Scientist: The target is a YopX protein domain-containing protein from Thalassavirus, possibly just one domain of it: MKNFECVITSTQPDKYGNVITKEALEKFVGQSKHVYNSFDFSKPPVGMVQHTEIKGDMLIGRGTICDEFLEINDAFFVAPSFLIIKEGEENGHSVYEELEVMDYGLVLDHSDECATPIKEIK

The starting binder is a nanobody, numbered sequentially along its chain: QVQLQESGGGLVQPGGSLRLSCAASGSISGILLIGWYRQPPGKQREWVATITMRGELLYADSVKGRFAISRDNAKNTVYLQMNDLKPEDTAVYYCNARLVYPRSWGQGTQVTVSS

Here is the predicted structure of the unmutated complex.
């Protein structure tokens, strides 16, 4: 297990124009959740997001991940799984106003273009 | 692509029961969450109940103790048992699947609770 950091998601519109509000993004702070490779819950988790903080419009995650996922630079993202409890609509797109964080997945493609690949930290 | 088809809606008296079904087909291996939302007349769509891939059951406060969500994996079908129905439960009920990419919705099924 090695330490990683990344931008998990943001309040910017995703590839489909959908937005997480700042208030909804705050639900991610102070929660620790496991990371599952490709959201495959039939297998053990490959890591954990242990610390989260919001910087501007971005949710920064830090935690631990199996070493092999840090061997290929700029390959893997941490994506959230969340339940949408309350949403509105703006310009034909969803605005997620209240959500519940479920899990994280290690993925090759992230719908939020502000997300960054996992990077090793000390 | 995931296709969702709801059924089981109808007219029922207060205190009555209905069981809604949501049959899922297509590329179902990517589903993370599946559950129910409802849209009451003239109001925004609101969350009702969800079952996770791990089998966790989650309910909105307004339906706890009256509604029960369940899943039949052999049939790829999720059920919503609605008991002790009240006029405020009147809505179009939508099945929803949360995937890694955009959500999938069914067409909706009308539930009317009226004396």
């Amino acid at each position: 297990m090695k330490n990683f950091e990344c931008v998990i998601t943001s309040t910017q519109p995703d590839k489909y124009g959908n937005v997480i509000t700042k208030e909804a993004l705050e639900k991610f702070v102070g929660q620790s959740k496991h990371v599952y490779n490709s959201f495959d819950f039939s297998k053990p988790p490959v890591g954990m997001v242990q610390h989260t903080e919001i910087k501007g419009d971005m949710l920064i995650g830090r935690g631990t991940i199996c070493d092999e996922f840090l061997e290929i630079n700029d390959a893997f993202f941490v994506a959230p799984s969340f339940l949408i409890i309350k949403e509105g609509e703006e310009n034909g797109h969803s605005v997620y106003e209240e959500l519940e964080v479920m899990d994280y997945g290690l993925v090759l493609d992230h719908s939020d273009e502000c997300a960054t690949p996992i990077k090793e930290i000390k | 692509q995931v296709q969702l088809q709801e059924s089981g809606g109808g007219l029922v008296q207060p205190g009555g029961s209905l069981r809604l079904s949501c049959a899922a087909s297509g590329s179902i291996s990517g589903i993370l969450l599946i559950g129910w939302y409802r849209q009451p007349p003239g109001k925004q769509r609101e969350w009702v109940a969800t079952i996770t891939m791990r089998g966790e059951l989650l309910y909105a406060d307004s339906v706890k103790g009256r509604f029960a969500i369940s899943r039949d994996n052999a049939k790829n079908t999720v059920y919503l048992q609605m008991n002790d129905l009240k006029p405020e439960d009147t809505a179009v009920y939508y099945c929803n699947a949360r995937l890694v990419y955009p959500r999938s919705w069914g067409q909706g099924t009308q539930v009317t609770v009226s004396s």

Where do they meet?

Colleague: The site centers on target strands bearing F82, L83, I84, E87, M102 and D103, flanked by loops bearing Y16, F39 and F41. The nanobody uses its CDR loops and framework residues Y37 and W47. All structures and binding effects here are computed, not measured.

Scientist: Each variant builds on the best design so far, the template. What does R98W do in CDR3, where arginine rests against target F82?

Colleague: It ranks about the same, so the template stays. Tryptophan lies against target S81 instead, apparently an even trade.

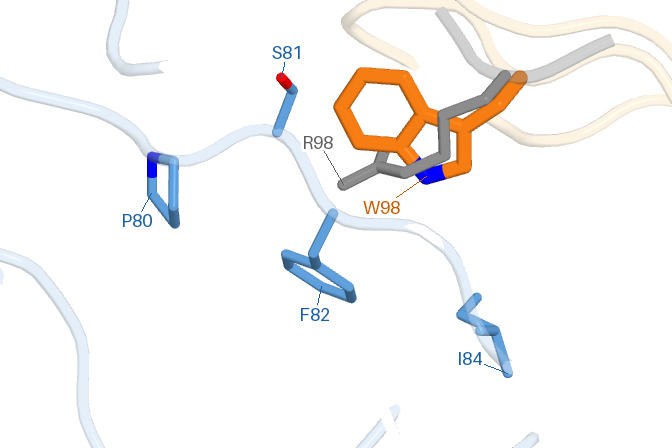
R98W near target S81 and F82, with the old side chain gray, the new one orange and target residues blue. Throughout, dashed lines are the polar contacts of just the one model drawn; the discussion ignores those that don't recur across predictions.

Scientist: And P102V with R103F in CDR3? The proline touches target Y16, while the arginine contacts I84, forms a salt bridge with E87 and hydrogen-bonds to S94.

Colleague: The ranking again holds level, and neither is kept. Valine still meets target Y16, and phenylalanine sits among F82, I84 and Y96. Together with new contacts from binder R98 and Y101, that may offset the lost polar bonds.

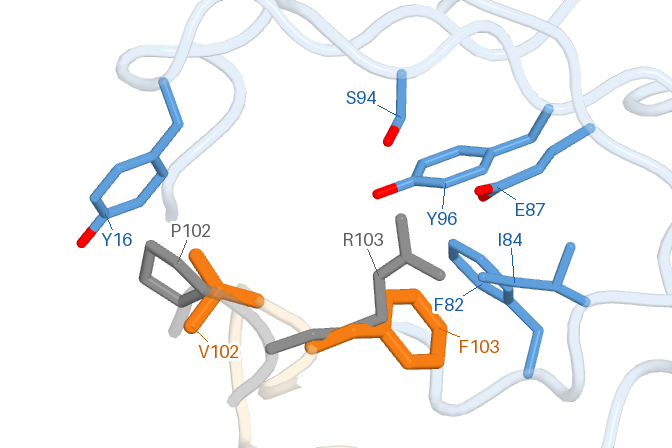
R103F and P102V with target Y16, F82, I84, E87 and Y96.

Scientist: What about L32F in CDR1, T50E in CDR2, R98G and P102R? The original residues touch target F39, L83, F82 and Y16, respectively.

Colleague: This variant ranks worse. Glycine makes no lasting contact, the others keep their partners, and binder R103 loses its salt bridge. Placing glutamate against the target's nonpolar L83 may also cost something, but the mutations can't be separated.

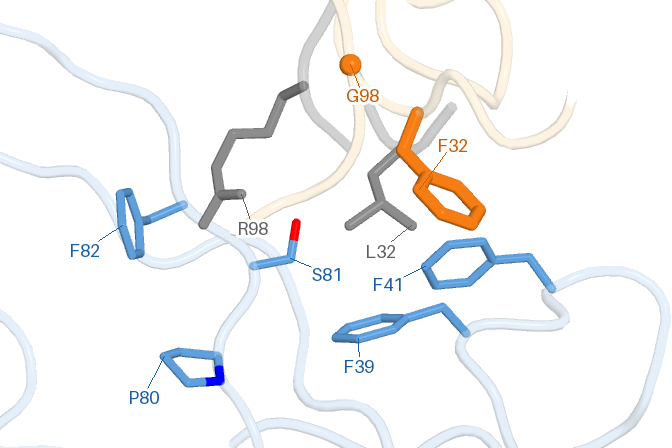
L32F and R98G near target F39, S81 and F82.

Scientist: Suppose that leucine beside target F39 changes alone, as L32Y?

Colleague: That is expected to enhance affinity, and it becomes the template. Tyrosine lies against target F41 and S81 and hydrogen-bonds to S81 and D103. A ring tipped with a hydroxyl probably suits this partly aromatic, partly polar patch.

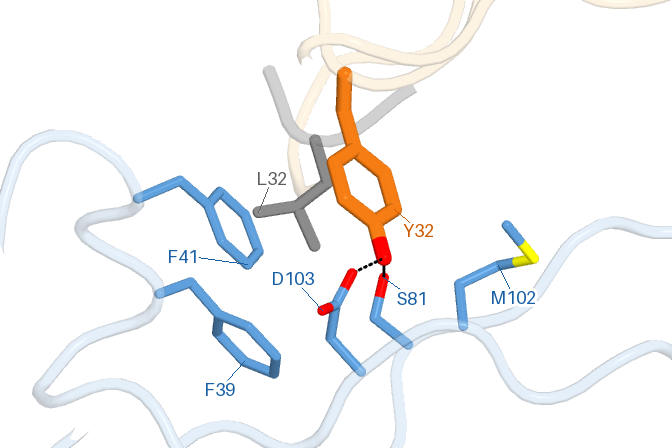
L32Y among target F39, F41, S81 and D103.

Scientist: In CDR2, arginine forms a salt bridge with target D103. What happens with R54N?

Colleague: Predicted affinity falls sharply. Asparagine finds no steady partner, and binder Y32 loses its hydrogen bond to target S81. The shorter, neutral side chain probably lacks both the reach and the charge for D103.

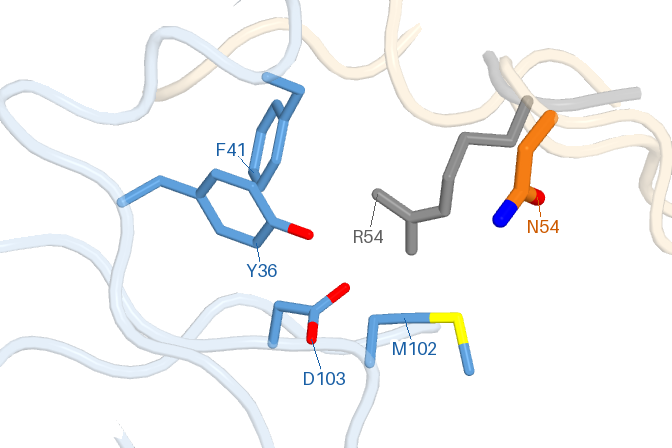
R54N near target Y36, F41 and D103.

Scientist: How do L33P, M53H, V100D and Y101N fare together? Leucine contacts target L83, methionine contacts F41, valine grazes F39, and tyrosine has no regular partner.

Colleague: They rank far worse, and the complex can't be modelled reliably. Proline could distort CDR1, and aspartate may be ill-suited beside target F39, but these are guesses.

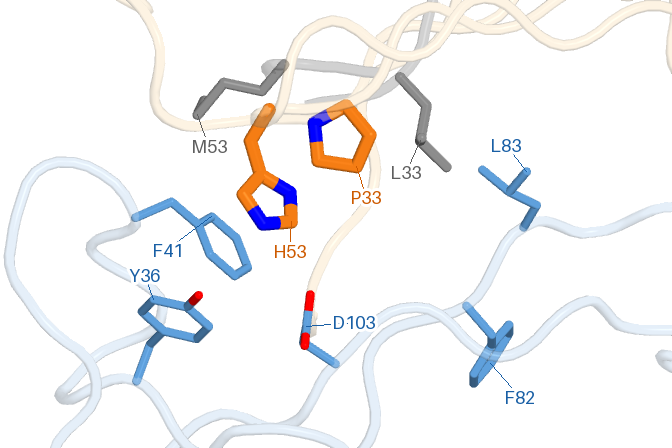
M53H and L33P near target F41, F82 and L83.

Scientist: Take Y101F and P102T, where neither residue consistently touches the target in this template.

Colleague: The ranking is essentially unchanged, so they are dropped. Neither replacement engages the target. Binder L33 gains contact with target M102, while binder Y32 loses its hydrogen bonds.

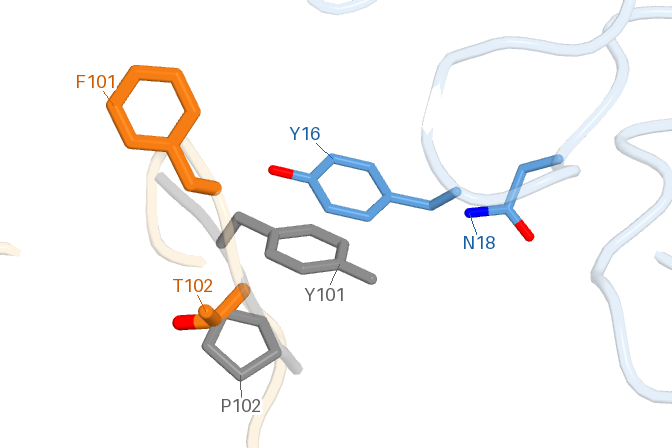
Y101F and P102T near target Y16 and N18.

Scientist: And G30S, M53K, R54Q and V100A? Glycine has no stable contact, methionine meets target F41, arginine pairs with D103, and valine brushes F39.

Colleague: The set is expected to reduce affinity greatly, and no dependable binding arrangement emerges. Losing the charge at binder position 54 is a plausible cause, given R54N, though the other mutations may contribute.

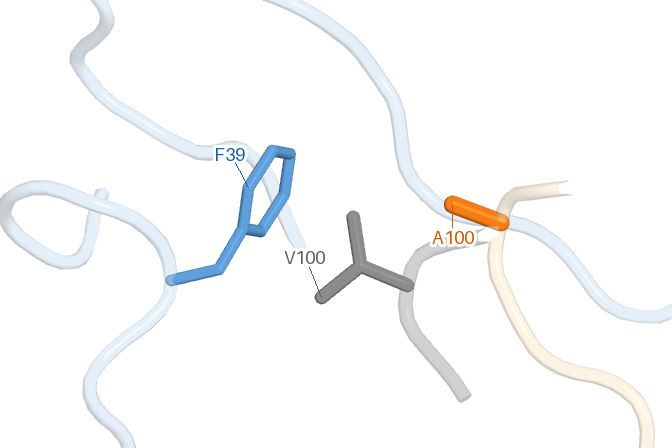
V100A beside target F39, with the variant laid onto the earlier design's pose.

Scientist: What about R98K with Y101F? Here the arginine hydrogen-bonds to the backbone of target F82, and the tyrosine has no steady partner.

Colleague: The pair ranks better, and both join Y32 in the template. Lysine keeps the backbone bond and adds contact with target I84, while phenylalanine meets F39. Extra nonpolar contact may explain the gain, though neither mutation can claim it alone.

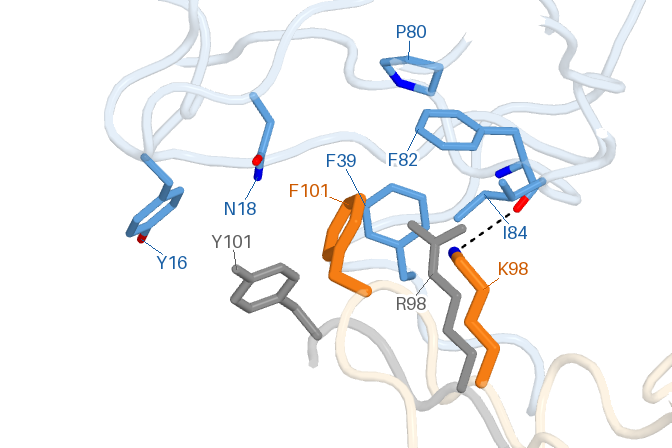
R98K and Y101F with target F39, F82 and I84.

Scientist: Consider Y32E, T50I, R54K and R103P. Tyrosine engages target F41, S81 and D103, and threonine touches L83. Binder R54 bonds to target Y36 and D103, and binder R103 contacts target I84 and E87.

Colleague: The variant ranks far worse, with no trustworthy placement on the target. Glutamate could repel target D103, and proline can't form the E87 salt bridge. With so much changed, whether lysine alone could replace binder R54 remains open.

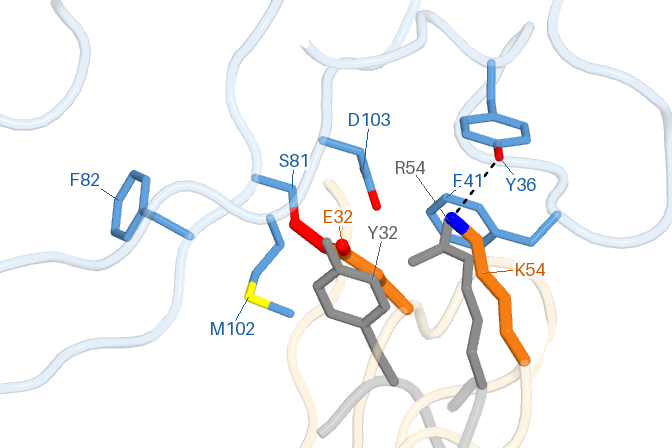
Y32E and R54K near target Y36, F41, S81 and D103.

Scientist: And L33M alone, replacing the CDR1 leucine against target L83?

Colleague: It is expected to reduce affinity substantially. Methionine still touches target L83, but binder Y32, K98 and F101 lose packing against target D103, I84 and F39, respectively. Perhaps branched leucine seats the surrounding loops better than a longer, flexible chain.

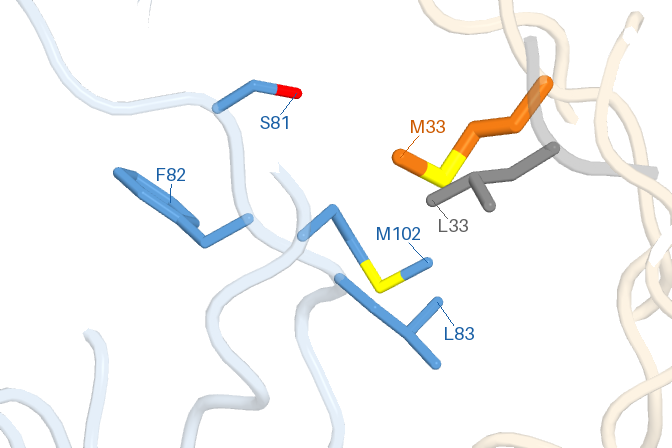
L33M near target F82, L83 and M102.

Scientist: What if L33M, at that same contact, comes with Y32L, replacing the tyrosine against target F41, S81 and D103?

Colleague: That ranks worse than the template. Leucine returns to target F39 without the tyrosine's hydrogen bonds, and methionine touches F82 and L83. The drop is smaller than for L33M alone, suggesting that these neighbors influence each other.

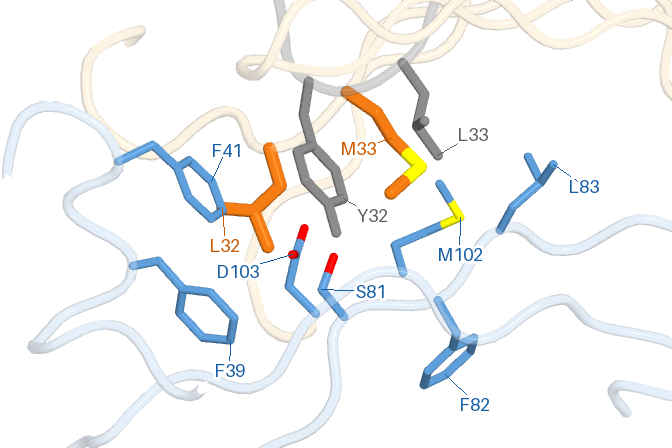
Y32L and L33M with target F39, F41, F82 and L83.

Scientist: How does R103F do by itself? The arginine lies against target I84 and pairs with E87.

Colleague: Far worse in the ranking. The ring again meets target F82, I84 and Y96, but the salt bridge goes, as do hydrogen bonds from binder Y32 to target D103 and from binder K98 to target F82. This mutation was tolerated alongside P102V on the starting design, so its cost seems to depend on context.

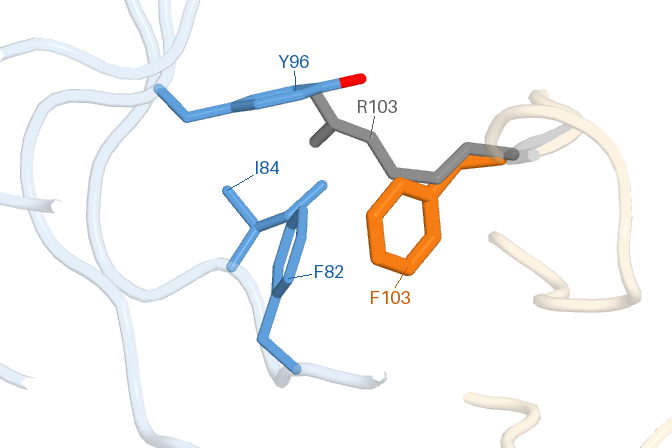
R103F with target F82, I84 and Y96, the old binder laid onto the new pose.

Scientist: And Y32L with R103Q, changing the residues that bond to target S81 and D103, and to E87?

Colleague: They rank about level with the template, which stays. Leucine meets target F39, and binder E56 comes near the like-charged target D103. Glutamine keeps the I84 contact and hydrogen-bonds to E87, so a neutral polar group may serve there.

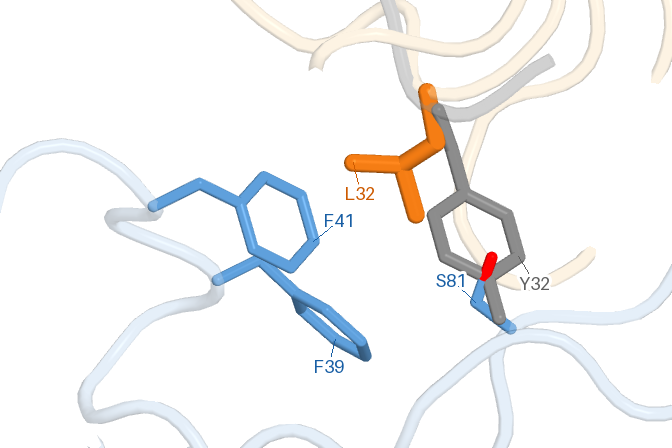
Y32L near target F39, F41 and S81, the old binder laid onto the new pose.

Scientist: What about T50M, T52H, V100F and F101Y? Binder T50 touches target L83, binder T52 skims target M102, and the other two rest on target F39.

Colleague: A large loss of affinity is expected. Methionine and the new phenylalanine keep their partners, tyrosine moves to target Y16, and histidine contacts M102 and hydrogen-bonds to D103. Meanwhile, binder Y32 loses hold of target D103. Every replacement is larger, so crowding is possible, but the contacts don't clearly explain the drop.

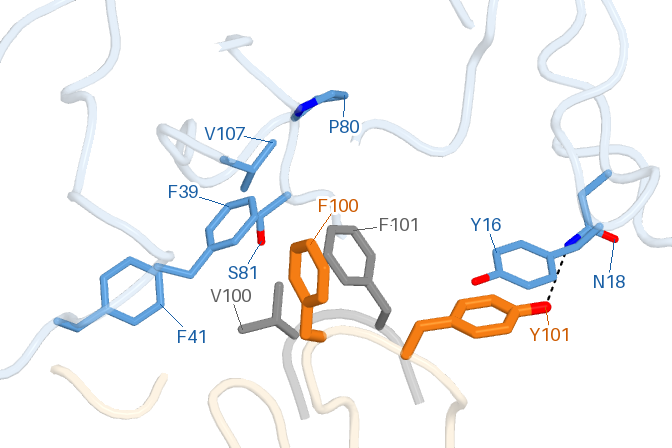
V100F and F101Y near target Y16, F39 and F41.

Scientist: Take Y32L, M53K, L99M and V100A. Tyrosine engages target F41, S81 and D103, methionine touches F41, leucine has no lasting contact, and valine meets F39.

Colleague: This combination is expected to enhance affinity and becomes the template. Lysine retains target F41 and hydrogen-bonds to the backbone of F39. Binder L32 and A100 both touch target F39, binder M99 stays unengaged, and binder R54 adds packing against target Y36 and F41. Smaller residues may let the loops settle closer, although no mutation is isolated.

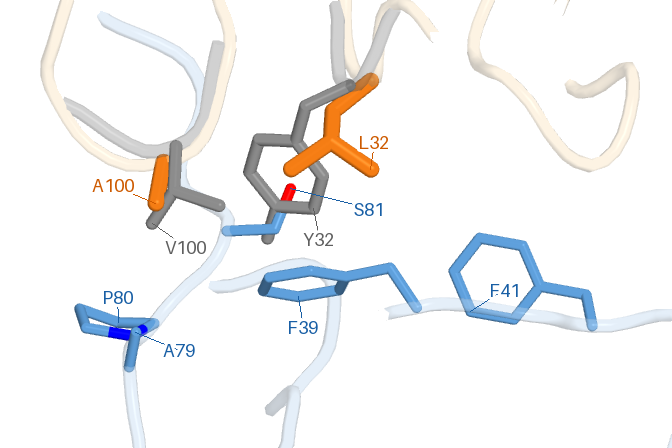
Y32L and V100A near target F39, F41 and S81, the old binder laid onto the new pose.

Scientist: And R54E, where arginine now lies against target Y36 and F41 while pairing with D103?

Colleague: It ranks far worse and yields no convincing complex. Reversing the charge probably turns attraction to target D103 into repulsion, consistent with the loss predicted for R54N.

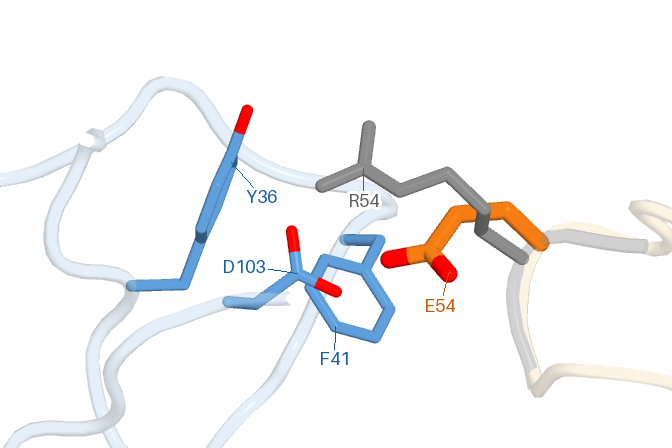
R54E near target Y36, F41 and D103, with the variant laid onto the earlier design's pose.

Scientist: What does F101Y do? In this template, the phenylalanine nestles among target D14, Y16, P80, F82, H110 and S111.

Colleague: The ranking hardly moves, so phenylalanine stays. Tyrosine keeps those neighbors and hydrogen-bonds to target T9, while binder R45 loses a salt bridge to target E87. The ring probably matters more than the hydroxyl.

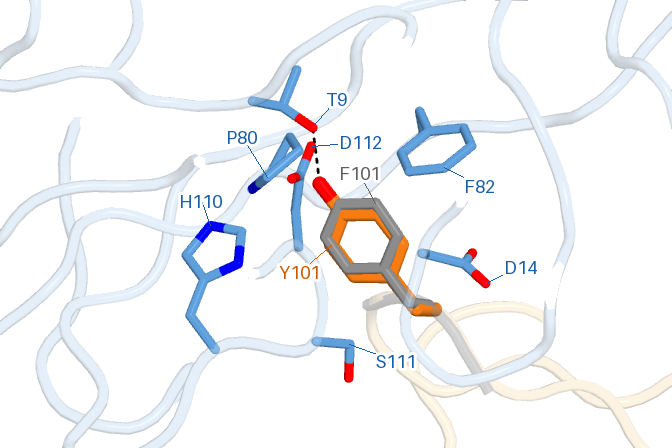
F101Y among target T9, D14, P80, F82 and H110.

Scientist: Which design is best overall?

Colleague: The one carrying M53K, R98K, L99M, V100A and Y101F, with leucine restored at position 32. It ranks far better than the start, and its interface is predicted with confidence: QVQLQESGGGLVQPGGSLRLSCAASGSISGILLIGWYRQPPGKQREWVATITKRGELLYADSVKGRFAISRDNAKNTVYLQMNDLKPEDTAVYYCNAKMAFPRSWGQGTQVTVSS

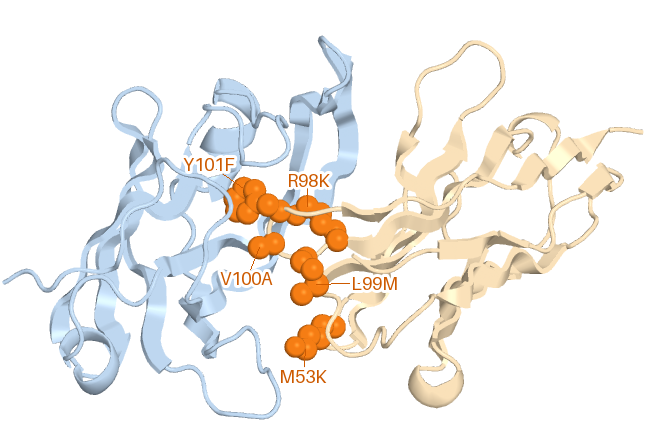
The final complex, with the target pale blue, the binder pale orange and side chains that differ from the start as orange spheres.

Scientist: So what does this target want from a binder?

Colleague: The predictions favor a nonpolar center flanked by positive charges. Binder L33, W47 and T50 cover target L83, while binder Y37 and K98 hydrogen-bond to the strand's backbone. Binder R54 pairs with target D103, and binder R103 and R45 with target E87, though glutamine at 103 was tolerated alongside Y32L.

They also favor an aromatic ring at binder position 101 and, as a combination, L32, K53 and A100 around target F39 and F41. Tyrosine at 32 helps in an earlier setting. They disfavor asparagine or glutamate at 54, methionine at 33 and, on its own, phenylalanine at 103. Adding bulk at several positions together also ranks poorly, even when it brings new contacts.